Target, the RapZ C-terminal domain-containing protein from Nocardiopsis (possibly one domain of it): MPASSLPPRLRMISFGYAHGAPLGMWLVWDLRALLDDPAYVLDDLQRQRTGLDPVIAAHVLTTPGALEVAAGTVAALDLLRRRVGAGPAVIGWGCTGGKHRSVAMAEHLAVAARAAGWVVDVVHRDLHRPVLAG

Starting design, a 76-residue minibinder: SKEKKEAAKILKKFKKQLMSAKNPDPDEVINFILIIYDIVKKTKDEDLIREFNRVARKIVKKHGITKEEIKKKINL

Predicted complex (target, then binder):
């Protein structure tokens, strides 16, 4: 039987550098350096929400640099497809707290990667972590 | 309203970003247009929707994105 090519697997992991960077990432976007913190344009209630919120995501995506990060990620998918084996390729999305920039960008690029034929697992590592461990 | 003011801020940022972009991926430009449209249309502000349409047309023209490419993406 000719094998159906299994679709390539990709993990998008969002994280906060305040909680340490994950291991095993093939490509890492350090959004602290690349995208202005959207907190400057958010009110107090919006700052308590996450990059899963469409309005927060729109603010992140309209930040200067976001289009270039998105384009770079899409371009990298061809390289990752040539390299991926049995396990997933891994793209990391880091910001300070792991709740706004990293989350919004990971979700947006997951949609793009799925449209490009990837099976994508999105992990928002620090979205649900307690702020203070006591 | 607060929602209208917020959408207007986002639209202004969107215009600045996409009008200054160099050779952006047409699919990403269309995706951004659709995302911003969803935010703007929820305001139900006719003036803001008209402004969105004007901005989107300028962006599409600047980057040479065809009506056929847009229709294909939004199923029109």
């Amino acid at each position: 039987m000719p094998a159906s090519s299994l679709p390539p697997r990709l993990r998008m992991i969002s994280f906060g550098y305040a909680h340490g960077a994950p291991l095993g990432m093939w490509l890492v976007w350090d959004l602290r350096a690349l995208l202005d913190d959207p907190a400057y344009v958010l009110d107090d209630l919006q700052r308590q929400r996450t990059g899963l919120d469409p309005v927060i995501a729109a603010h992140v995506l309209t930040t200067p640099g976001a289009l270039e990060v998105a384009a770079g990620t899409v371009a990298a998918l061809d390289l990752l497809r040539r390299r991926v084996g049995a396990g997933p390729a891994v793209i990391g999305w880091g910001c300070t707290g792991g709740k706004h920039r990293s989350v919004a960008m990971a979700e947006h690029l997951a949609v793009a990667a799925r449209a490009a034929g990837w099976v994508v697992d999105v992990v928002h590592r620090d979205l649900h972590r307690p702020v203070l461990a006591g | 309203s607060k929602e209208k003011k917020e959408a207007a801020k986002i639209l202004k940022k969107f215009k600045k970003q996409l009008m200054s972009a160099k050779n952006p991926d047409p699919d990403e430009v269309i995706n951004f247009i659709l995302i911003i449209y969803d935010i703007v249309k929820k305001t139900k502000d006719e003036d803001l929707i008209r402004e969105f349409n004007r901005v989107a047309r300028k962006i599409v023209k600047k980057h040479g994105i065809t009506k056929e490419e847009i229709k294909k993406k939004i199923n029109l």

The site was mostly helical. The binder's first helix lay along target Ala58, His59 and Thr62, while its second ran from Pro54 and Val55 past Leu61 and Leu67 to His108. All structures, and all verdicts on whether binding rose, fell or held, were computed rather than measured. Each mutant was built on the best design so far, the incumbent, and compared with it.

## Mutant 1: K13S

Binder Lys13, in the first helix, hydrogen-bonded to target His59, including its backbone, and leaned on Thr62. With K13S, predicted affinity fell. Serine only grazed Thr62 and was presumably too short to reach His59.

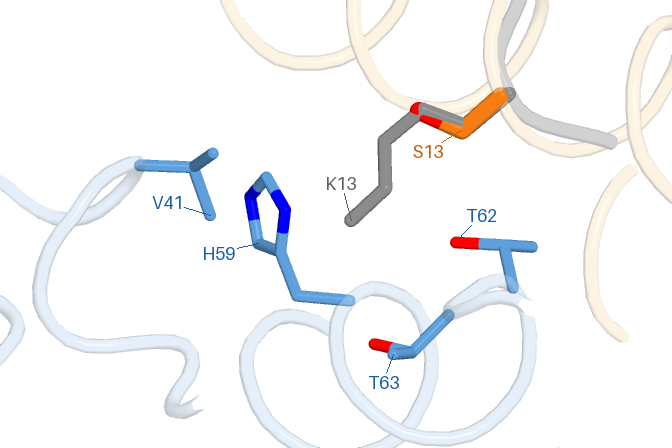
K13S beside target His59 and Thr62, with the old side chain gray, the new one orange and target residues blue. Each close-up shows one of several predicted models, with close polar atoms joined by dashes; the description keeps to bonds found in a majority of the models.

## Mutant 2: K13Q and E28H

This mutant replaced Lys13 again, along with Glu28, which hydrogen-bonded from the second helix to target His108. The thing to know about the pair is that it weakened the modelled interaction. Gln13 hardly reached Thr62, and His28 rested on target Ala70. Both positions had lost their hydrogen bonds, so either swap could have been responsible.

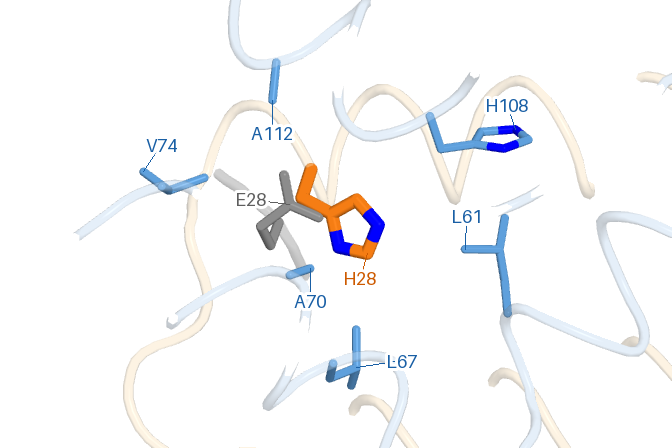
E28H among target Leu67, Ala70 and His108.

## Mutant 3: I10N

Binder Ile10 sat in the first helix against target Ala58 and His59. The I10N variant was predicted to bind far worse. No reliable pose emerged, but a polar amide would plausibly be a poor substitute for a hydrocarbon covering that patch.

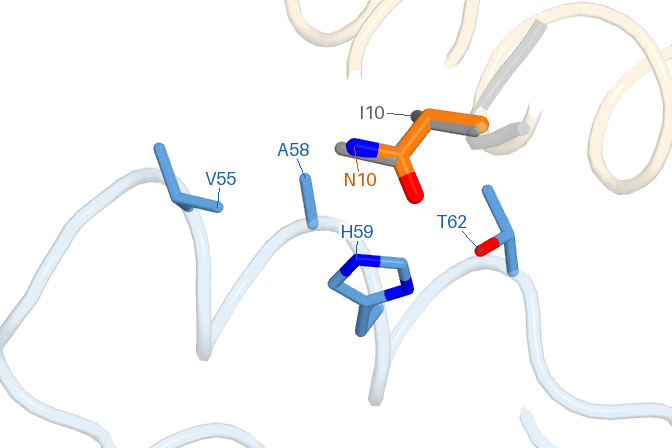
I10N, overlaid on the incumbent's pose, near target Ala58 and His59.

## Mutant 4: I10V

Valine trimmed one carbon from the same isoleucine over target Ala58 and His59. Once the binder carried I10V, its computed affinity dropped, though less than with asparagine. The pose was again uncertain. I would infer that size mattered here as well as hydrophobicity.

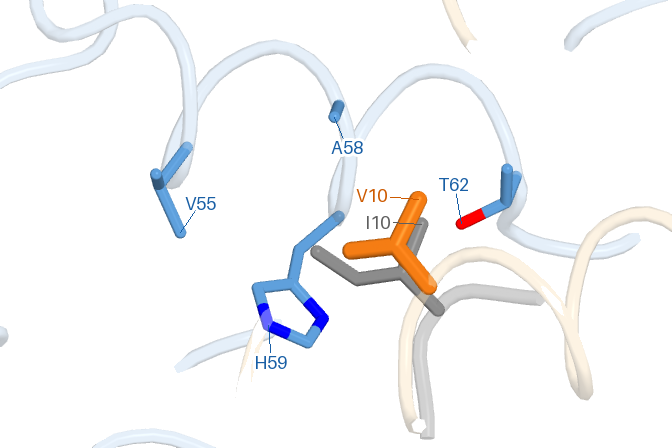
I10V near target Val55, Ala58 and His59.

## Mutant 5: Q17R and D25N

Binder Gln17, late in the first helix, touched target Thr62 and hydrogen-bonded to the backbone of Leu61 and Thr63. Asp25, in the following loop, had no steady partner. Together the swaps strengthened the predicted interaction, and this mutant became the incumbent.

Arg17 lay across target Thr62 and Pro64, and Asn25 met Val74. Binder Leu18, Asp27 and Asn31 picked up target Leu67, Ala115 and His108 respectively, while Lys13 lost its bond to the His59 backbone. Arginine's reach may have helped, but the comparison could not separate the swaps.

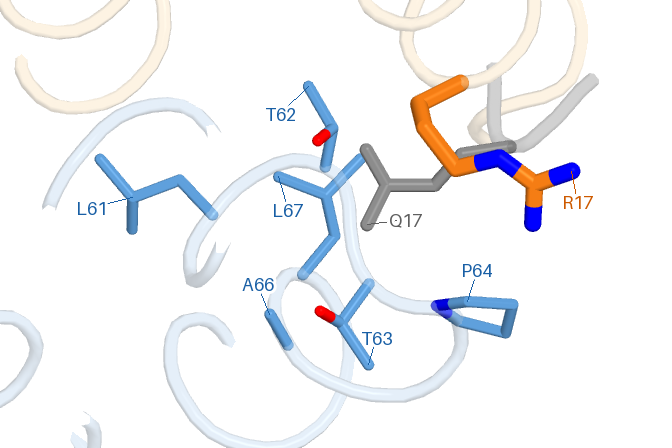
Q17R beside target Leu61, Thr62, Thr63 and Pro64.

## Mutant 6: F14I

Binder Phe14, in the first helix, merely brushed target Thr62. The F14I variant bound far worse in the prediction. Isoleucine actually sat more closely against Thr62, so the contacts did not explain the loss. Perhaps the ring supported the binder's own fold.

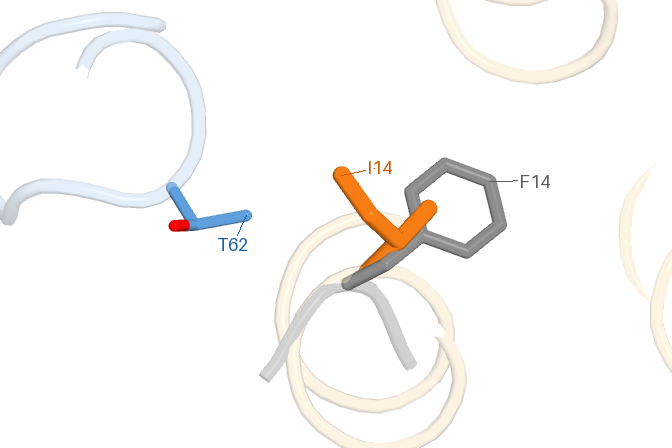
F14I next to target Thr62.

## Mutant 7: F32L

From the second helix, binder Phe32 covered target Leu61, Thr62 and Leu67. With F32L in place, expected affinity declined. Leucine kept only Leu61, apparently lacking the ring's breadth to span this largely nonpolar surface.

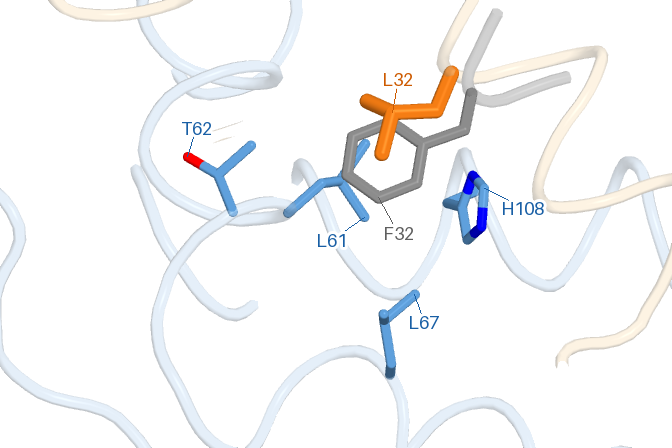
F32L facing target Leu61, Thr62 and Leu67.

## Mutant 8: E6F and K13F

Both swaps put rings on the first helix, where Glu6 hydrogen-bonded to target Gln46 and His59 and Lys13 rested on Thr62. Their joint effect was a much weaker predicted interaction, with no trustworthy pose. Lost hydrogen bonds or added bulk could have done it, and neither swap was tested alone.

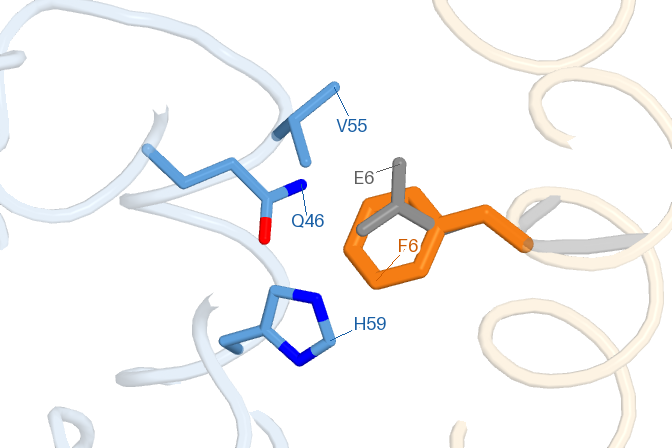
E6F, overlaid on the incumbent's pose, near target Gln46, Val55 and His59.

## Mutant 9: D27N and F32L

Binder Asp27, early in the second helix, touched target Ala115. Its swap was paired with leucine in place of Phe32, the ring over target Leu61, Thr62 and Leu67. This variant was predicted to bind about equally, and the incumbent stayed.

Asn27 had no lasting contact, Leu32 held Leu61 and Thr62, and binder Glu6 traded target His59 for a salt bridge with Arg49. Since F32L alone had cost something, D27N may have compensated, perhaps through a shift in the pose.

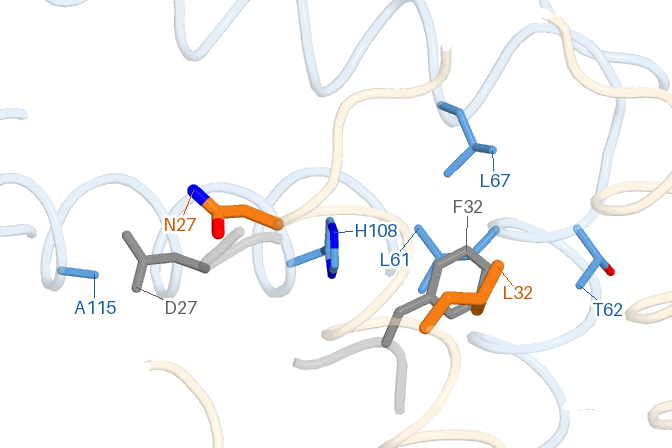
F32L and D27N with target Leu61, Thr62, Leu67 and Ala115.

## Mutant 10: N31T

Binder Asn31, in the second helix, hydrogen-bonded to target His108 and lay against both it and Val111. When the binder carried N31T, modelled affinity fell sharply. Threonine still touched His108 but lost the bond and Val111, probably because its hydroxyl sat too close to the binder's backbone to reach.

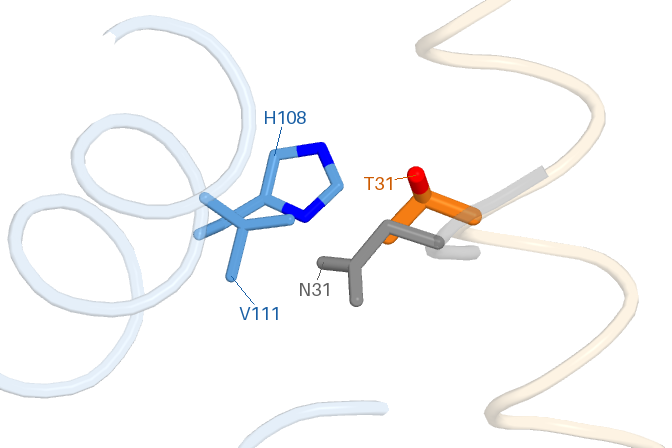
N31T beside target His108 and Val111.

## Mutant 11: R17Q and K73I

Binder Arg17, lying on target Thr62 and Pro64, reverted to glutamine, and Lys73 in the fourth helix, which skimmed Val111, became isoleucine. The combination weakened the computed interaction.

Gln17 recovered its backbone bonds and Ile73 found no steady partner, but the binder's contacts with target Leu67 through Leu18, and with Val74 and Ala115, vanished. That suggested arginine had supported them, although K73I clouded the comparison.

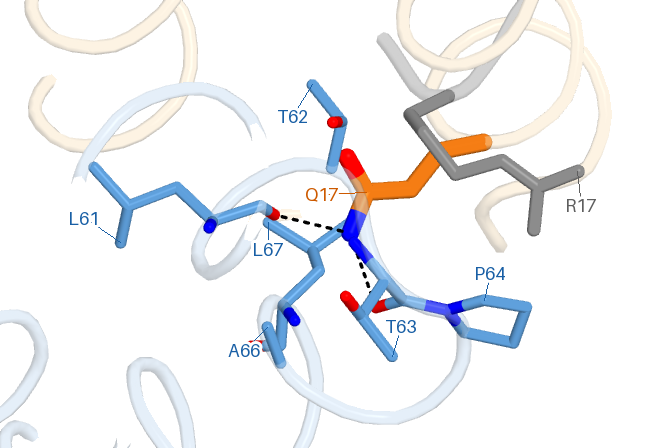
R17Q beside target Leu61, Thr62, Thr63 and Pro64.

## Mutant 12: N31H

Histidine replaced binder Asn31, the amide that bonded to target His108 and touched Val111. The N31H variant was predicted to bind far better and became the incumbent. Its partners were unchanged, so the contacts alone did not account for the gain. The ring may have kept the hydrogen bond while offering a broader face to both residues.

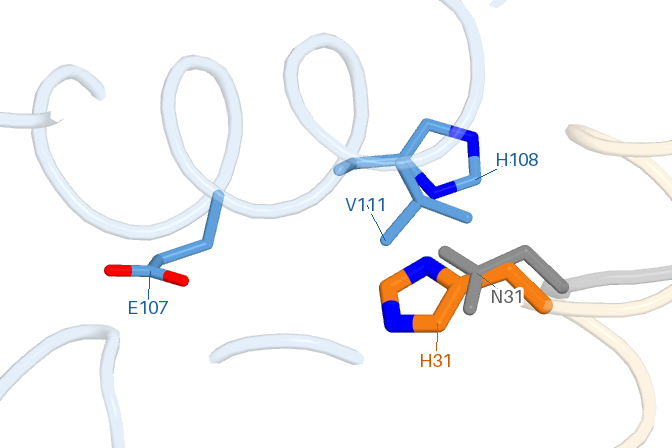
N31H with target Glu107, His108 and Val111.

## Mutant 13: K13I

Binder Lys13 still rested on target Thr62. With K13I, predicted affinity dropped steeply. Isoleucine kept that contact, but binder Leu18 and Asn25 came away from target Leu67 and Val74. Given the earlier swaps here, lysine's combination of length, flexibility and charge seemed hard to replace.

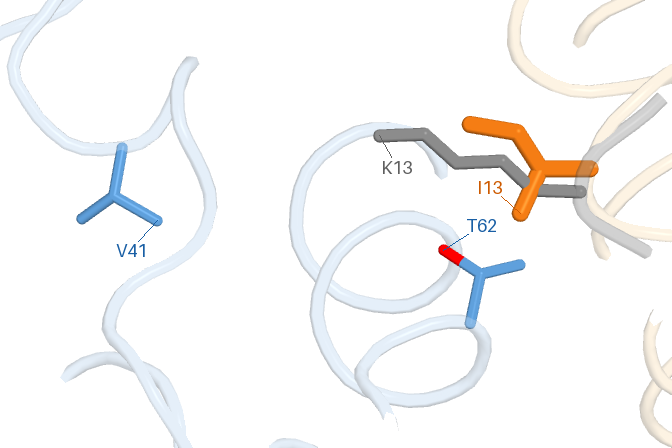
K13I near target Val41 and Thr62.

## Mutant 14: N25E

Asn25, in the binder's loop, touched target Val74. The thing to know about N25E is that it left the predicted interaction about where it was, and the swap was not kept. Glutamate touched Val74 too, suggesting that the position tolerated negative charge and that removing Asp25's charge had not driven the earlier gain.

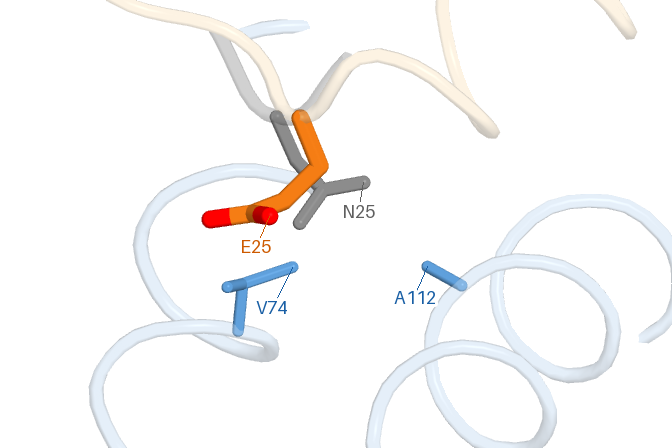
N25E near target Val74 and Ala112.

## Mutant 15: R17M

In the incumbent, Arg17 lay over target Thr62 and Pro64 and also hydrogen-bonded to the Thr62 backbone. The R17M variant bound far worse, by the prediction. Methionine touched Thr62 and Leu67 but gave up Pro64 and the bond. The position seemed to need a hydrogen-bond donor as well as length.

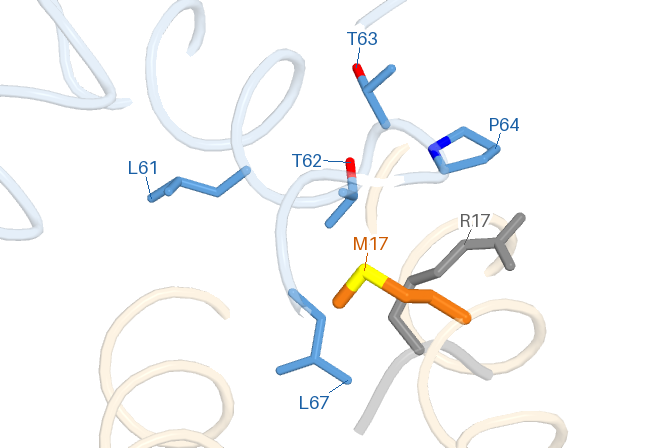
R17M among target Thr62, Pro64 and Leu67.

## Mutant 16: H31Q and I35Y

These swaps sat a turn apart on the second helix, where His31 engaged target His108 and Val111 and Ile35 covered Pro54 and Ala58. With both, computed affinity plunged and no dependable pose remained. Tyrosine may have crowded a snug spot, or glutamine may have lacked the ring's fit, but the blame could not be divided.

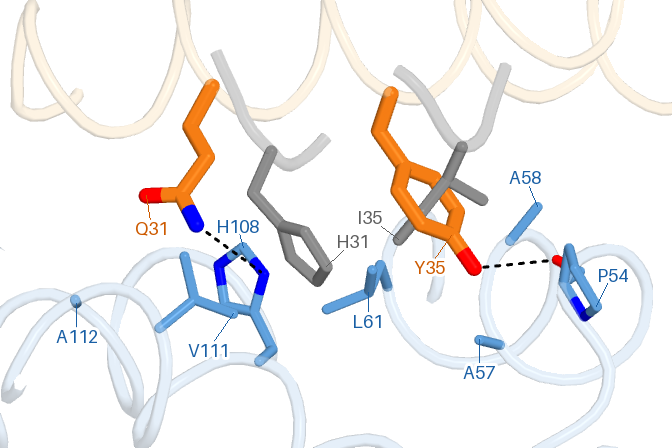
I35Y and H31Q with target Pro54, Ala58, His108 and Val111.

## Mutant 17: E28L

Binder Glu28 now lay against target His108 without its original hydrogen bond. E28L strengthened the modelled interaction and was carried forward. Leucine kept His108 and added Leu109 and Ala112, a nonpolar patch that presumably suited a hydrocarbon better than a carboxylate.

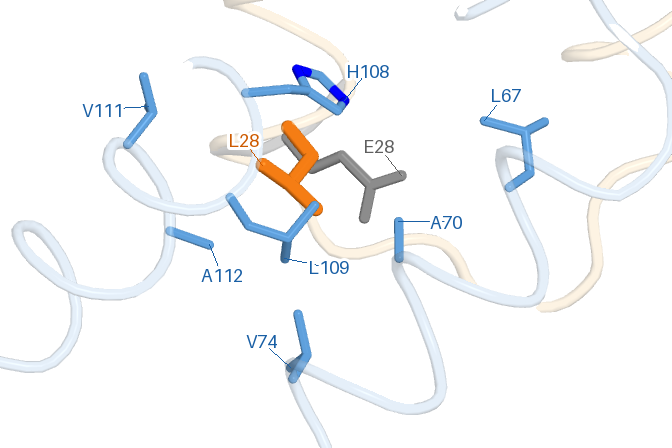
E28L facing target His108, Leu109 and Ala112.

## Mutant 18: F32I

Isoleucine replaced binder Phe32, which still spanned target Leu61, Thr62 and Leu67. The F32I variant was expected to bind far worse. Only Leu61 stayed in contact, and binder Leu28 lost target Leu109 and Ala112. The ring may therefore have helped seat the neighboring turn of helix as well.

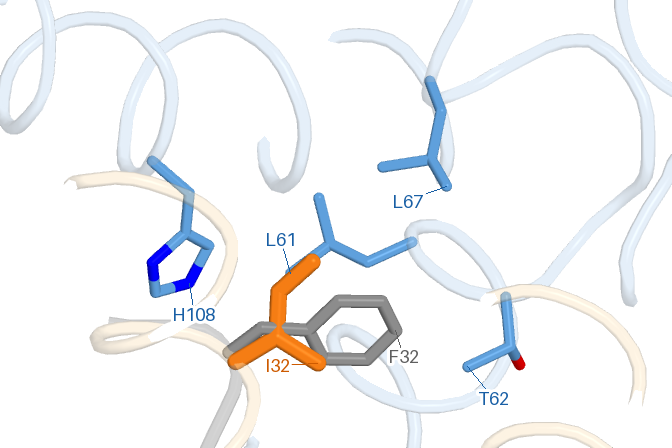
F32I facing target Leu61, Thr62, Leu67 and His108.

## The resulting design

The overall best was mutant 17, carrying Q17R, D25N, E28L and N31H. It had a confidently modelled interface and was predicted to bind far better than the start.

Final sequence: SKEKKEAAKILKKFKKRLMSAKNPNPDLVIHFILIIYDIVKKTKDEDLIREFNRVARKIVKKHGITKEEIKKKINL

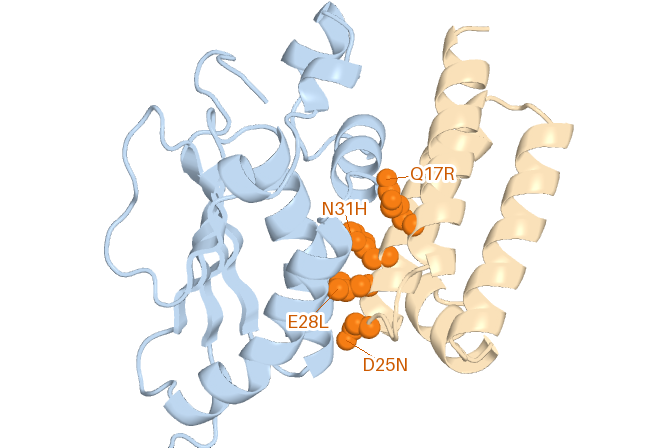
The final complex, with the target pale blue, the binder pale orange and side chains that differ from the start as orange spheres.

## What the target wanted

On the binder's second helix, the predictions favored Phe32 across target Leu61, Thr62 and Leu67, Leu28 against Leu109 and Ala112, and His31 bonding to His108 beside Val111. Binder Ile35 and Ile39 covered the patch around target Pro54, though neither was tested alone.

On the first helix, they favored Ile10 over target Ala58 and His59, a long flexible Lys13 by Thr62, the ring of Phe14, and Arg17 reaching Pro64 and the Thr62 backbone. Binder Glu6 supplied hydrogen bonds to target Gln46 and His59, while loop position 25 accepted asparagine or glutamate.

They argued against smaller or polar residues at binder position 10, threonine at 31, aliphatic substitutes for either phenylalanine, and hydrophobic replacements for Lys13 or Arg17. Added hydrophobicity was predicted to pay where it faced nonpolar target surface and displaced no hydrogen bond, as with E28L.